An arginine, set between a tryptophan and a tyrosine along one stretch of chain, marks this site on a DUF4377 domain-containing protein from Leeuwenhoekiella. The binder is a nanobody, numbered sequentially along its chain. All structures and outcomes here come from computation, not measurement.

Target: MKHILTLVLLCICLFSCTNDDDEDSQTVNLKVNHYRNTGVGEGQYLTLLIQEEEAIGSSEWSRLYRPIEDFNYVPGKIYDLTVEKMKVKNPPADGSSIRYKLIRINNTEDVDADTTFEIDLKSHGNNFVRLDSGFSILNEIEIDCNLLCDEMTQKLETQDRVIGNFKHAFPNGIVLLAIN

Starting nanobody: QVQLVETGGGLVQTGGSLRLSCKASGRTSFIDAMGWFRQAPGKERDFVAKIRWSSGSTTYADSVKGRFTISRDNASNMVYLLMNNLKPEDTAVYYCAASDGYFGRLLDTRDYQYWGQGTQVTVSS

Predicted structure:
């Protein structure tokens, strides 16, 4: 048996393993913003706000309607992540074929407690505010509406679009500063 | 990075037909959906149609249902918009758009990450 044939077979086996990774997944960098926004897919969602690769550092943020797997999001932090971007086999007919999985957190940055941001409280006939034992967005983010509770309720009943201006109220709440 | 190039715009009479094409190139393996938007002078960019890349599922704006057909050719990374029974109100710059994996209804410009430079469609009375 010739030693050359054995080495050639080993080399062939090593090369065939790399092609599947290139088709099904790719490593990308993401920036994740310090607050979530509302959106409508098959239902109502809180979305991460992300920038991918060349979009990092721009003024525009994209909505991500699925969680990043293995990533525990904490509001009030801007994250720099490395993630695996993966294609889903047999996605639902009107569903996304793309998923993200955390590889590593490269950096986190706490935002100033007085940092303000806007959240759509109602858009296109979709009211994202819930009232149970208090006001919240989708039973996930507690709203301290302070002196604006009645104004918020009135605008949610009478307007097609309502935008709230907020600051963080850690660990998992927000304070309403103004309504538009 | 995805690059999108539209072709097929032009001048057509009311009742006529046009077929727009959009070629996607670059990092196209993660395209999740493609769509068409249009912008008339002085107006915002409005949704026209979208198609999910893997399933072929389509969605249309009410104003174009029954007249426009979106389709795709996955092998060539092309998306098409066949526009039949054109009206003067269809006059606009038409933009191709692509989304690379953000789940949503994809009816809003904010749901799309990549854009072509646009092609003019003019429908004369």
């Amino acid at each position: 048996m010739k030693h050359i044939l054995t080495l050639v077979l080993l080399c062939i086996c090593l090369f065939s393993c790399t092609n599947d990774d290139d088709e099904d997944s790719q490593t990308v960098n993401l920036k994740v913003n310090h607050y979530r926004n509302t959106g409508v897919g098959e239902g109502q969602y809180l979305t991460l706000l992300i920038q991918e690769e060349e979009a990092i550092g721009s003024s525009e943020w994209s909505r991500l309607y699925r969680p990043i797997e293995d990533f525990n999001y904490v509001p009030g932090k801007i994250y720099d992540l490395t993630v695996e971007k993966m294609k889903v086999k047999n996605p639902p007919a009107d569903g996304s074929s793309i998923r993200y999985k955390l590889i590593r957190i490269n950096n986190t940055e706490d935002v100033d407690a007085d940092t303000t941001f806007e959240i759509d409280l109602k858009s296109h006939g979709n009211n994202f505010v819930r009232l149970d034992s208090g006001f919240s967005i989708l039973n996930e983010i507690e709203i301290d509406c302070n002196l604006l509770c009645d104004e918020m309720t009135q605008k949610l009943e009478t307007q097609d679009r309502v935008i709230g201006n907020f600051k963080h109220a850690f660990p998992n709440g927000i304070v309403l500063l103004a309504i538009n | 990075q995805v690059q999108l190039v539209e072709t097929g715009g032009g001048l057509v009479q009311t009742g006529g037909s046009l077929r727009l094409s959009c070629k996607a190139s670059g990092r196209t393996s993660f395209i999740d959906a493609m769509g068409w938007f249009r912008q008339a002078p002085g107006k915002e960019r409005d949704f026209v149609a979208k198609i999910r890349w893997s399933s072929g599922s389509t969605t249309y704006a009410d104003s174009v249902k029954g007249r426009f057909t979106i389709s795709r050719d996955n092998a060539s990374n092309m998306v098409y918009l066949l526009m039949n029974n054109l009206k003067p109100e269809d006059t606009a710059v038409y933009y191709c758009a692509a989304s690379d994996g953000y789940f949503g209804r994809l009816l809003d410009t904010r749901d799309y990450q990549y854009w072509g430079q646009g092609t003019q469609v003019t429908v004369s009375s």

That target arginine is R63, and the binder's CDR3 loop lies across it and the surrounding surface. CDR1 meets target Q26, K85 to K87 and S96 to I98, while CDR2 reaches the target loop around D94.

Trial 1 makes R110->L in CDR3, which is expected to enhance affinity. The binder's arginine forms a salt bridge with target D120 but sits near the positive charges of target R63 and R161. Leucine instead rests against target W61 and R63, with a backbone-to-backbone hydrogen bond to R63. The pose shifts, and binder D108 gains a salt bridge to R63. Relief from repulsion and better packing probably outweigh the lost ion pair. L110 is carried forward.

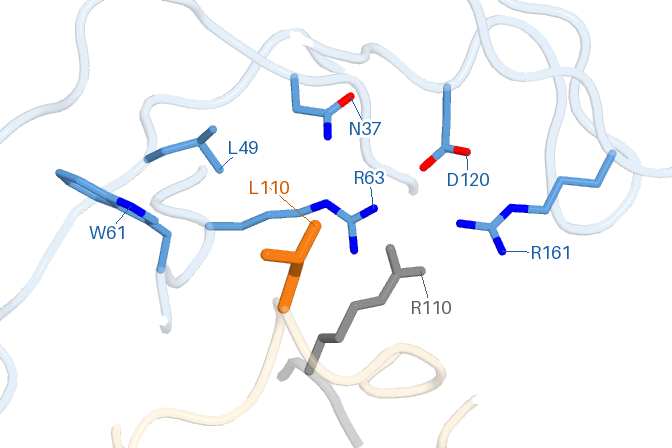
R110->L, with the old side chain in gray, the new one in orange, and target residues including W61, R63, D120 and R161 in blue. Dashes in these pictures mark polar contacts in a single prediction; a bond that most other predictions lack is treated as absent in the text.

In trial 2, G101->E in CDR3 is expected to enhance affinity greatly. Glycine only grazes target S96 to I98, whereas glutamate lies against target Y65 and I98 and hydrogen bonds to the Y65 backbone. It seems to fill a gap with its carbon stem while offering its carboxylate to the target's main chain. E101 joins L110 in the best design so far.

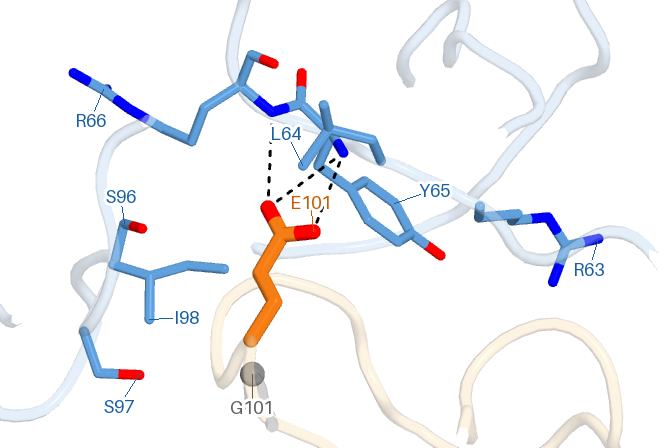
G101->E between target R63 to R66 and S96 to I98.

Trial 3, D32->F in CDR1, is expected to reduce affinity. Aspartate hydrogen bonds to target S97; phenylalanine gives up that bond and spreads over target S96 to I98. Binder D100 and E101 also lose contacts with this stretch, suggesting that the ring disturbs the seating of CDR3. D32 stays.

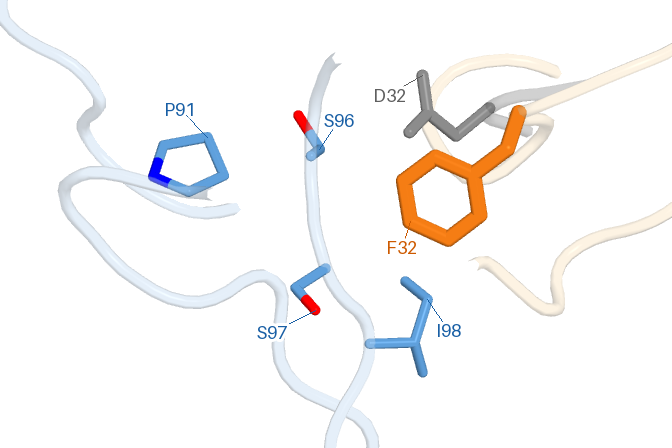
D32->F beside target P91, S96, S97 and I98.

With Q113->T in CDR3, trial 4 is expected to reduce affinity. Glutamine leans on target S62, which the shorter threonine scarcely reaches. Binder Y112 gains a backbone hydrogen bond to S62, but binder D32 and D100 lose their bonds to target S97. Side-chain reach may matter here, and Q113 is kept.

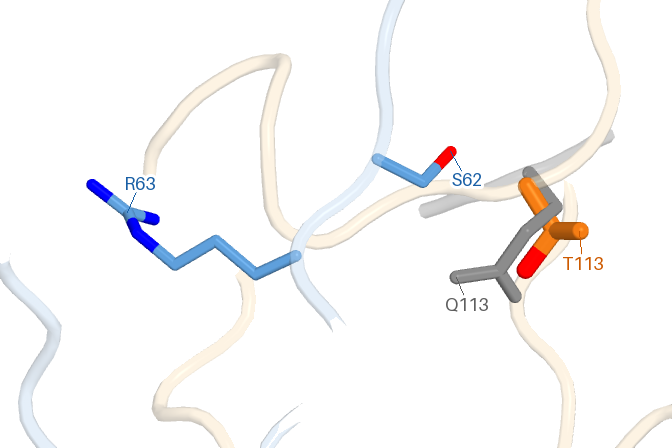
Q113->T next to target S62 and R63.

Trial 5 tests R27->L in CDR1, and predicted affinity falls. Arginine hydrogen bonds to target Q26, while leucine, whose side chain cannot make such a bond, finds no lasting contact. This edge of the site appears to suit a long polar residue, and R27 remains.

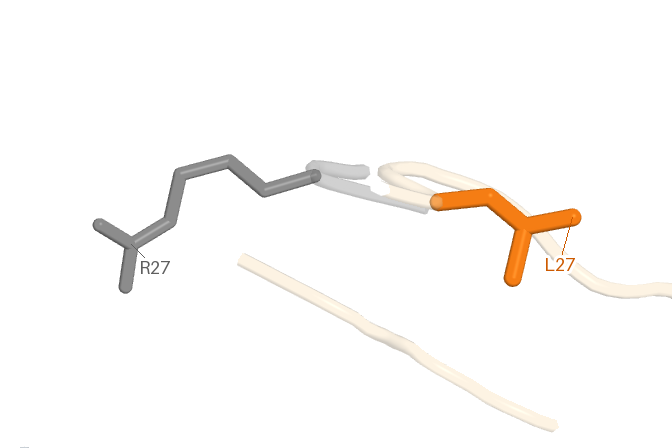
R27->L, with the old binder laid onto the new pose and no target residue near enough to draw.

In trial 6, Y102->N in CDR3 is expected to leave affinity about the same. In the best design so far, tyrosine only brushes target A93, G95 and S97. Asparagine settles against S97, while binder D32 loses its hydrogen bond there. The ring seems to contribute little, and the substitution is not adopted.

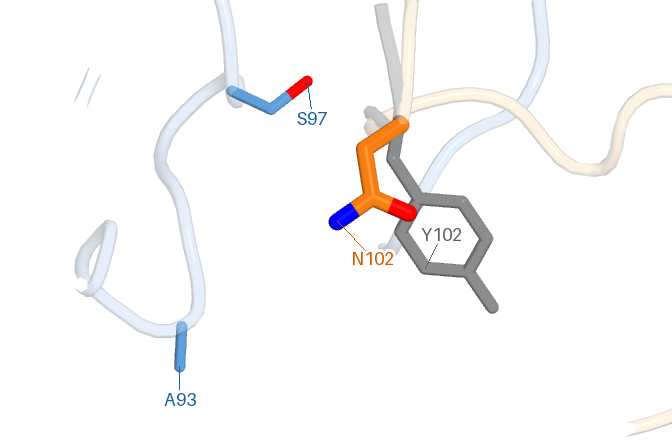
Y102->N near target A93 and S97.

Trial 7 makes E101->L, which is expected to reduce affinity sharply. Glutamate's hydrogen bond to the target Y65 backbone disappears, along with its packing against target Y65 and I98. Leucine merely skims target R63 and L64. Since both glycine and leucine fare much worse, the position probably needs a polar tip as well as bulk. E101 stays.

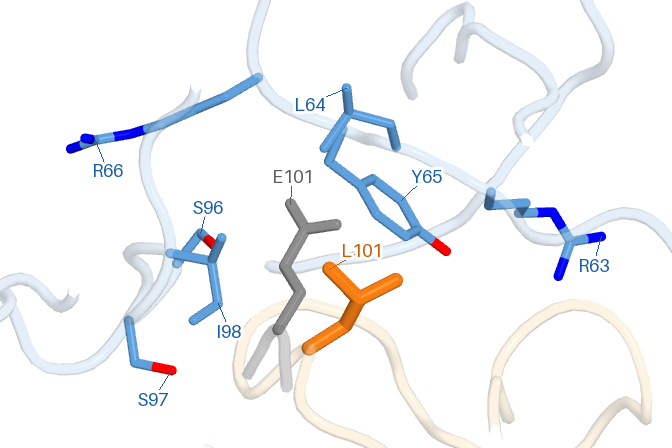
E101->L among target R63 to R66 and S96 to I98.

For trial 8, D111->M in CDR3, a large loss of affinity is predicted. Aspartate forms a salt bridge with target R63 and a hydrogen bond with target Y65, and methionine offers only packing against Y65. Binder R105 also loses its hold on target V40. Nonpolar contact seems a poor replacement for these polar links, and D111 is retained.

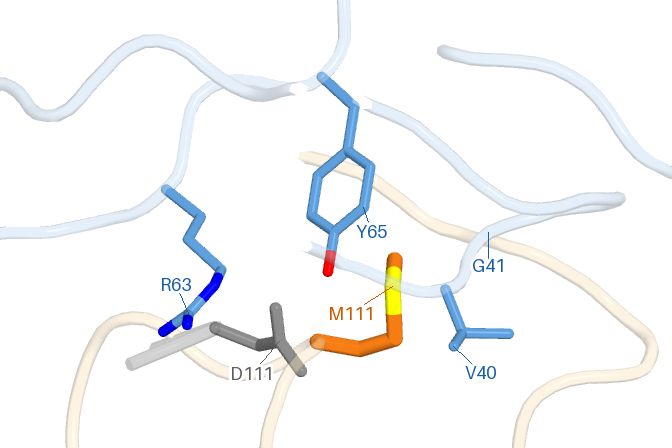
D111->M with target V40, G41, R63 and Y65.

Trial 9 introduces F30->N in CDR1 and is expected to reduce affinity. Phenylalanine spans target D24 to Q26 and K85 to K87, where the carbon portions of long side chains can support a ring. Asparagine makes just a backbone hydrogen bond to K87, so lost packing is the likely cost. F30 stays.

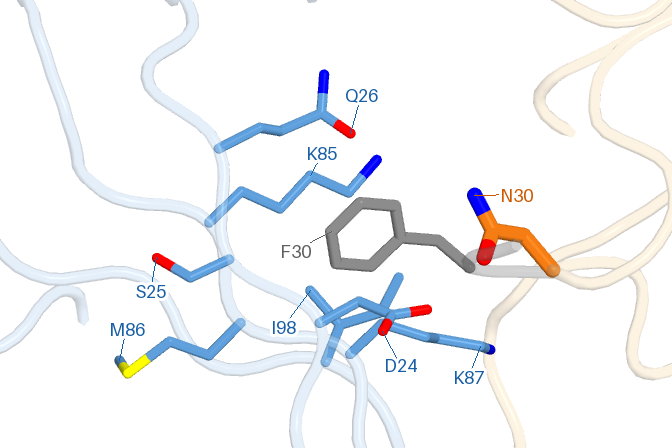
F30->N against target D24 to Q26, K85 to K87 and I98.

In trial 10, Y102->I is expected to reduce affinity. Isoleucine presses on target S97 where tyrosine hardly touches, and binder D100 loses its backbone hydrogen bond to that serine. Asparagine reaches S97 without penalty, so isoleucine's branching next to the backbone may be what suits this loop poorly. Y102 remains.

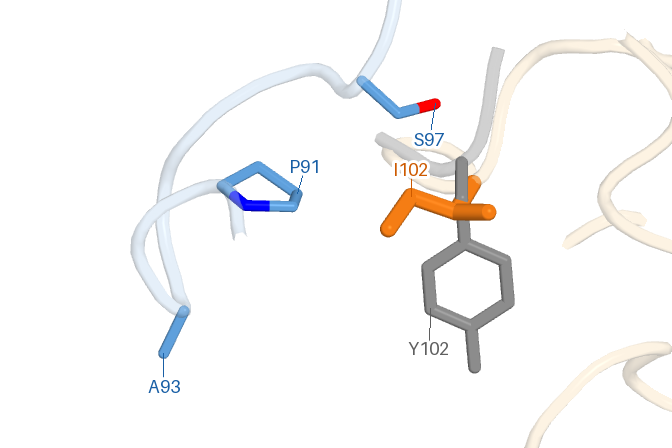
Y102->I near target P91, A93 and S97.

Trial 11, D108->Y in CDR3, is expected to reduce affinity greatly. Tyrosine keeps aspartate's packing against target H124 but loses the hydrogen bond to it and the salt bridge to target R63. Together with the result at binder position 111, this suggests that acidic partners for R63 are central to the interface. D108 is kept.

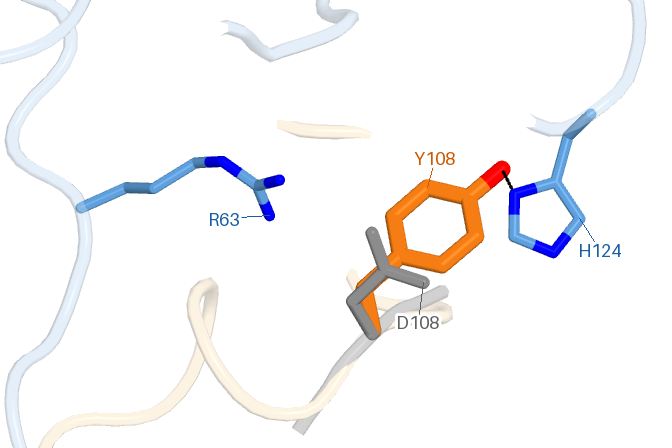
D108->Y beside target R63 and H124.

Trial 12 makes S54->G in CDR2, and predicted affinity drops. Neither residue touches the target consistently, so direct contacts do not explain the result. Glycine might make the loop more flexible, but that is a guess. S54 stays.

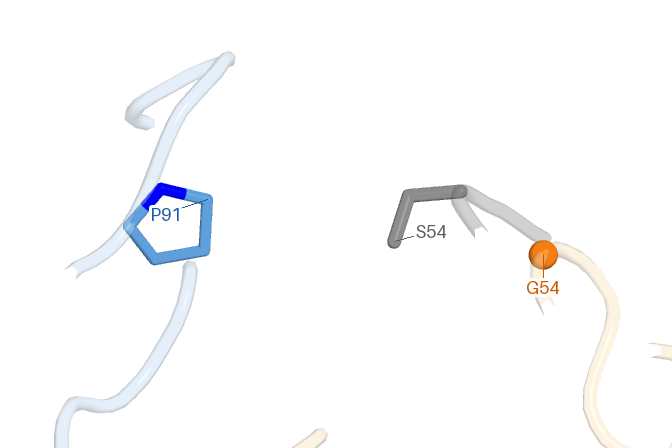
S54->G near target P91.

With D32->W, trial 13 is expected to reduce affinity severely. The complex cannot be modelled reliably, so what replaces aspartate's hydrogen bond to target S97 is unknown. Given the phenylalanine result, a reasonable inference is that large rings fit badly here. The substitution is dropped.

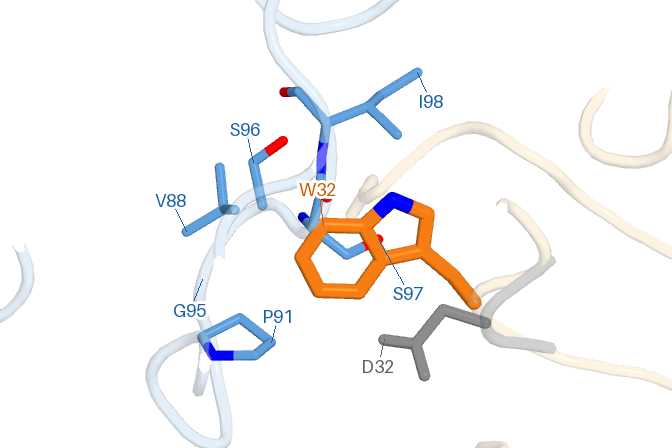
D32->W laid onto the earlier design's pose, with target V88, P91 and G95 to I98.

Trial 14 tries D32->Q, and predicted affinity is essentially unchanged. Glutamine trades the contacts with target S97 for a hydrogen bond to target S96 and packing against target I98. The negative charge therefore seems dispensable if the side chain stays polar and fairly slim. With nothing gained, D32 remains.

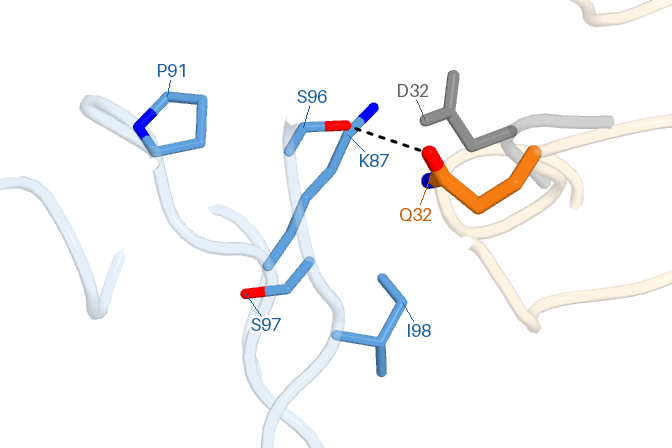
D32->Q with target K87, P91 and S96 to I98.

In trial 15, F103->P in CDR3 is expected to leave affinity much as it is. Proline keeps contact with target Y45 and Y65 but not with target R66, G95 or S96. The tyrosines may thus supply most of the useful packing for a nonpolar residue here. Proline is not carried forward.

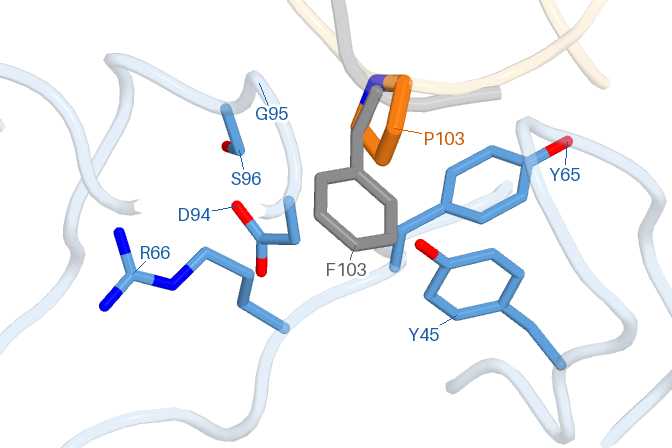
F103->P among target Y45, Y65, R66 and D94 to S96.

Trial 16 makes F30->M, which is expected to reduce affinity. Of the broad target patch that phenylalanine covers, methionine touches only K87. As polar asparagine and nonpolar methionine both fall short, the ring's wide, flat shape probably matters beyond its hydrophobicity. F30 is retained.

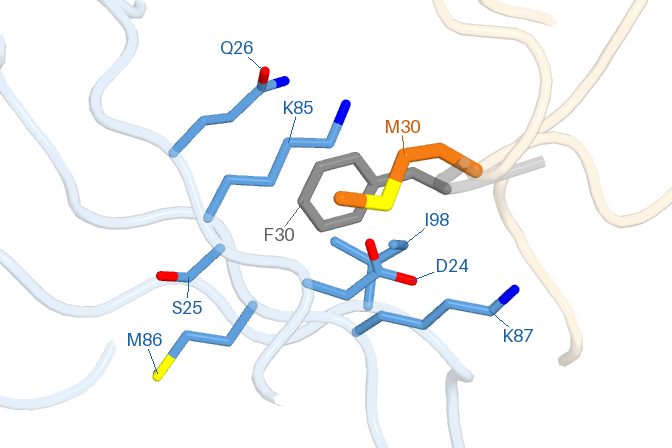
F30->M against target D24 to Q26, K85 to K87 and I98.

Trial 17 combines Y102->G/F103->Y/R105->L/T109->P in CDR3, and the set is expected to enhance affinity. Binder Y103 keeps phenylalanine's packing against target Y45 and Y65 and, now carrying a hydroxyl, hydrogen bonds to Y45 and the backbones of target E42 and D94. Binder L105 preserves arginine's packing and backbone pairing with target V40 and adds contact with target H124. Binder G102 only grazes target S97, and position 109 has no stable contact before or after.

Elsewhere, binder E101 gains backbone hydrogen bonding with target S97, and binder framework residue R45 forms a salt bridge with target E60. The new tyrosine is a tempting explanation, but no substitution can be credited alone. All four enter the best design so far.

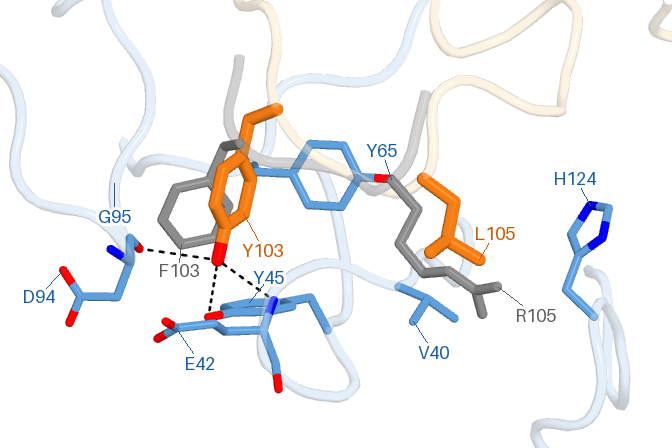
F103->Y/R105->L with target V40, E42, Y45, Y65, D94, G95 and H124.

In trial 18, Y112->S in CDR3 is expected to reduce affinity greatly. Tyrosine has only a glancing contact with target S62, and serine gains a backbone hydrogen bond there. However, the pose shifts: binder R45 loses its salt bridge to target E60, and binder E101 its bond to the target Y65 backbone. The tyrosine may support the shape of CDR3 from within the nanobody, and it stays.

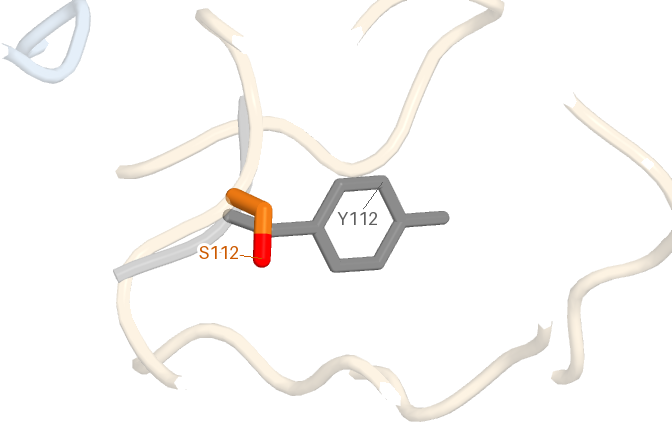
Y112->S, with no target residue close enough to draw.

The overall best design comes from trial 17 and carries G101->E/Y102->G/F103->Y/R105->L/T109->P/R110->L. Its interface is modelled with confidence, and it is expected to bind far more strongly than the starting nanobody.

Final nanobody: QVQLVETGGGLVQTGGSLRLSCKASGRTSFIDAMGWFRQAPGKERDFVAKIRWSSGSTTYADSVKGRFTISRDNASNMVYLLMNNLKPEDTAVYYCAASDEGYGLLLDPLDYQYWGQGTQVTVSS

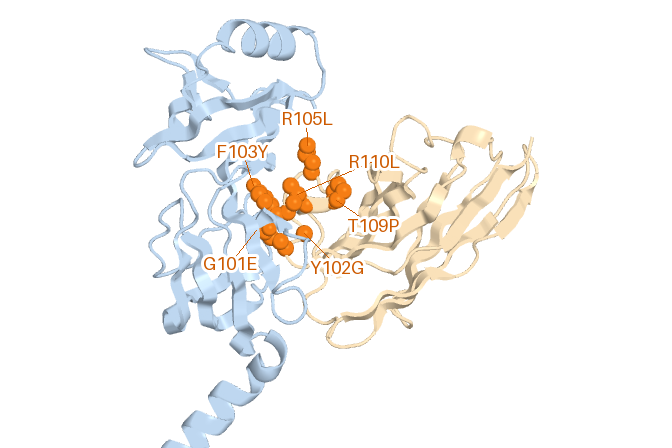
The final complex, with the target in pale blue, the binder in pale orange and side chains that differ from the start as orange spheres.

Against this target, the predictions favor a CDR3 that surrounds target R63 with acidic residues at binder positions 108 and 111 and a nonpolar leucine at 110. They favor glutamate at binder 101, reaching the target backbone at Y65, and a ring at binder 103 against target Y45 and Y65. Tyrosine there and leucine at binder 105 are supported only as part of a combination. In CDR1, the preference is for phenylalanine at 30, a hydrogen-bonding arginine at 27 and a modest polar side chain at 32.

The predictions argue against a positive charge at binder 110, large aromatics at 32, isoleucine at 102, and hydrophobic replacements for the carboxylates at 101, 108 and 111. They also favor keeping binder Q113 against target S62, and preserving binder S54 and Y112, even though these two make little or no direct contact with the target.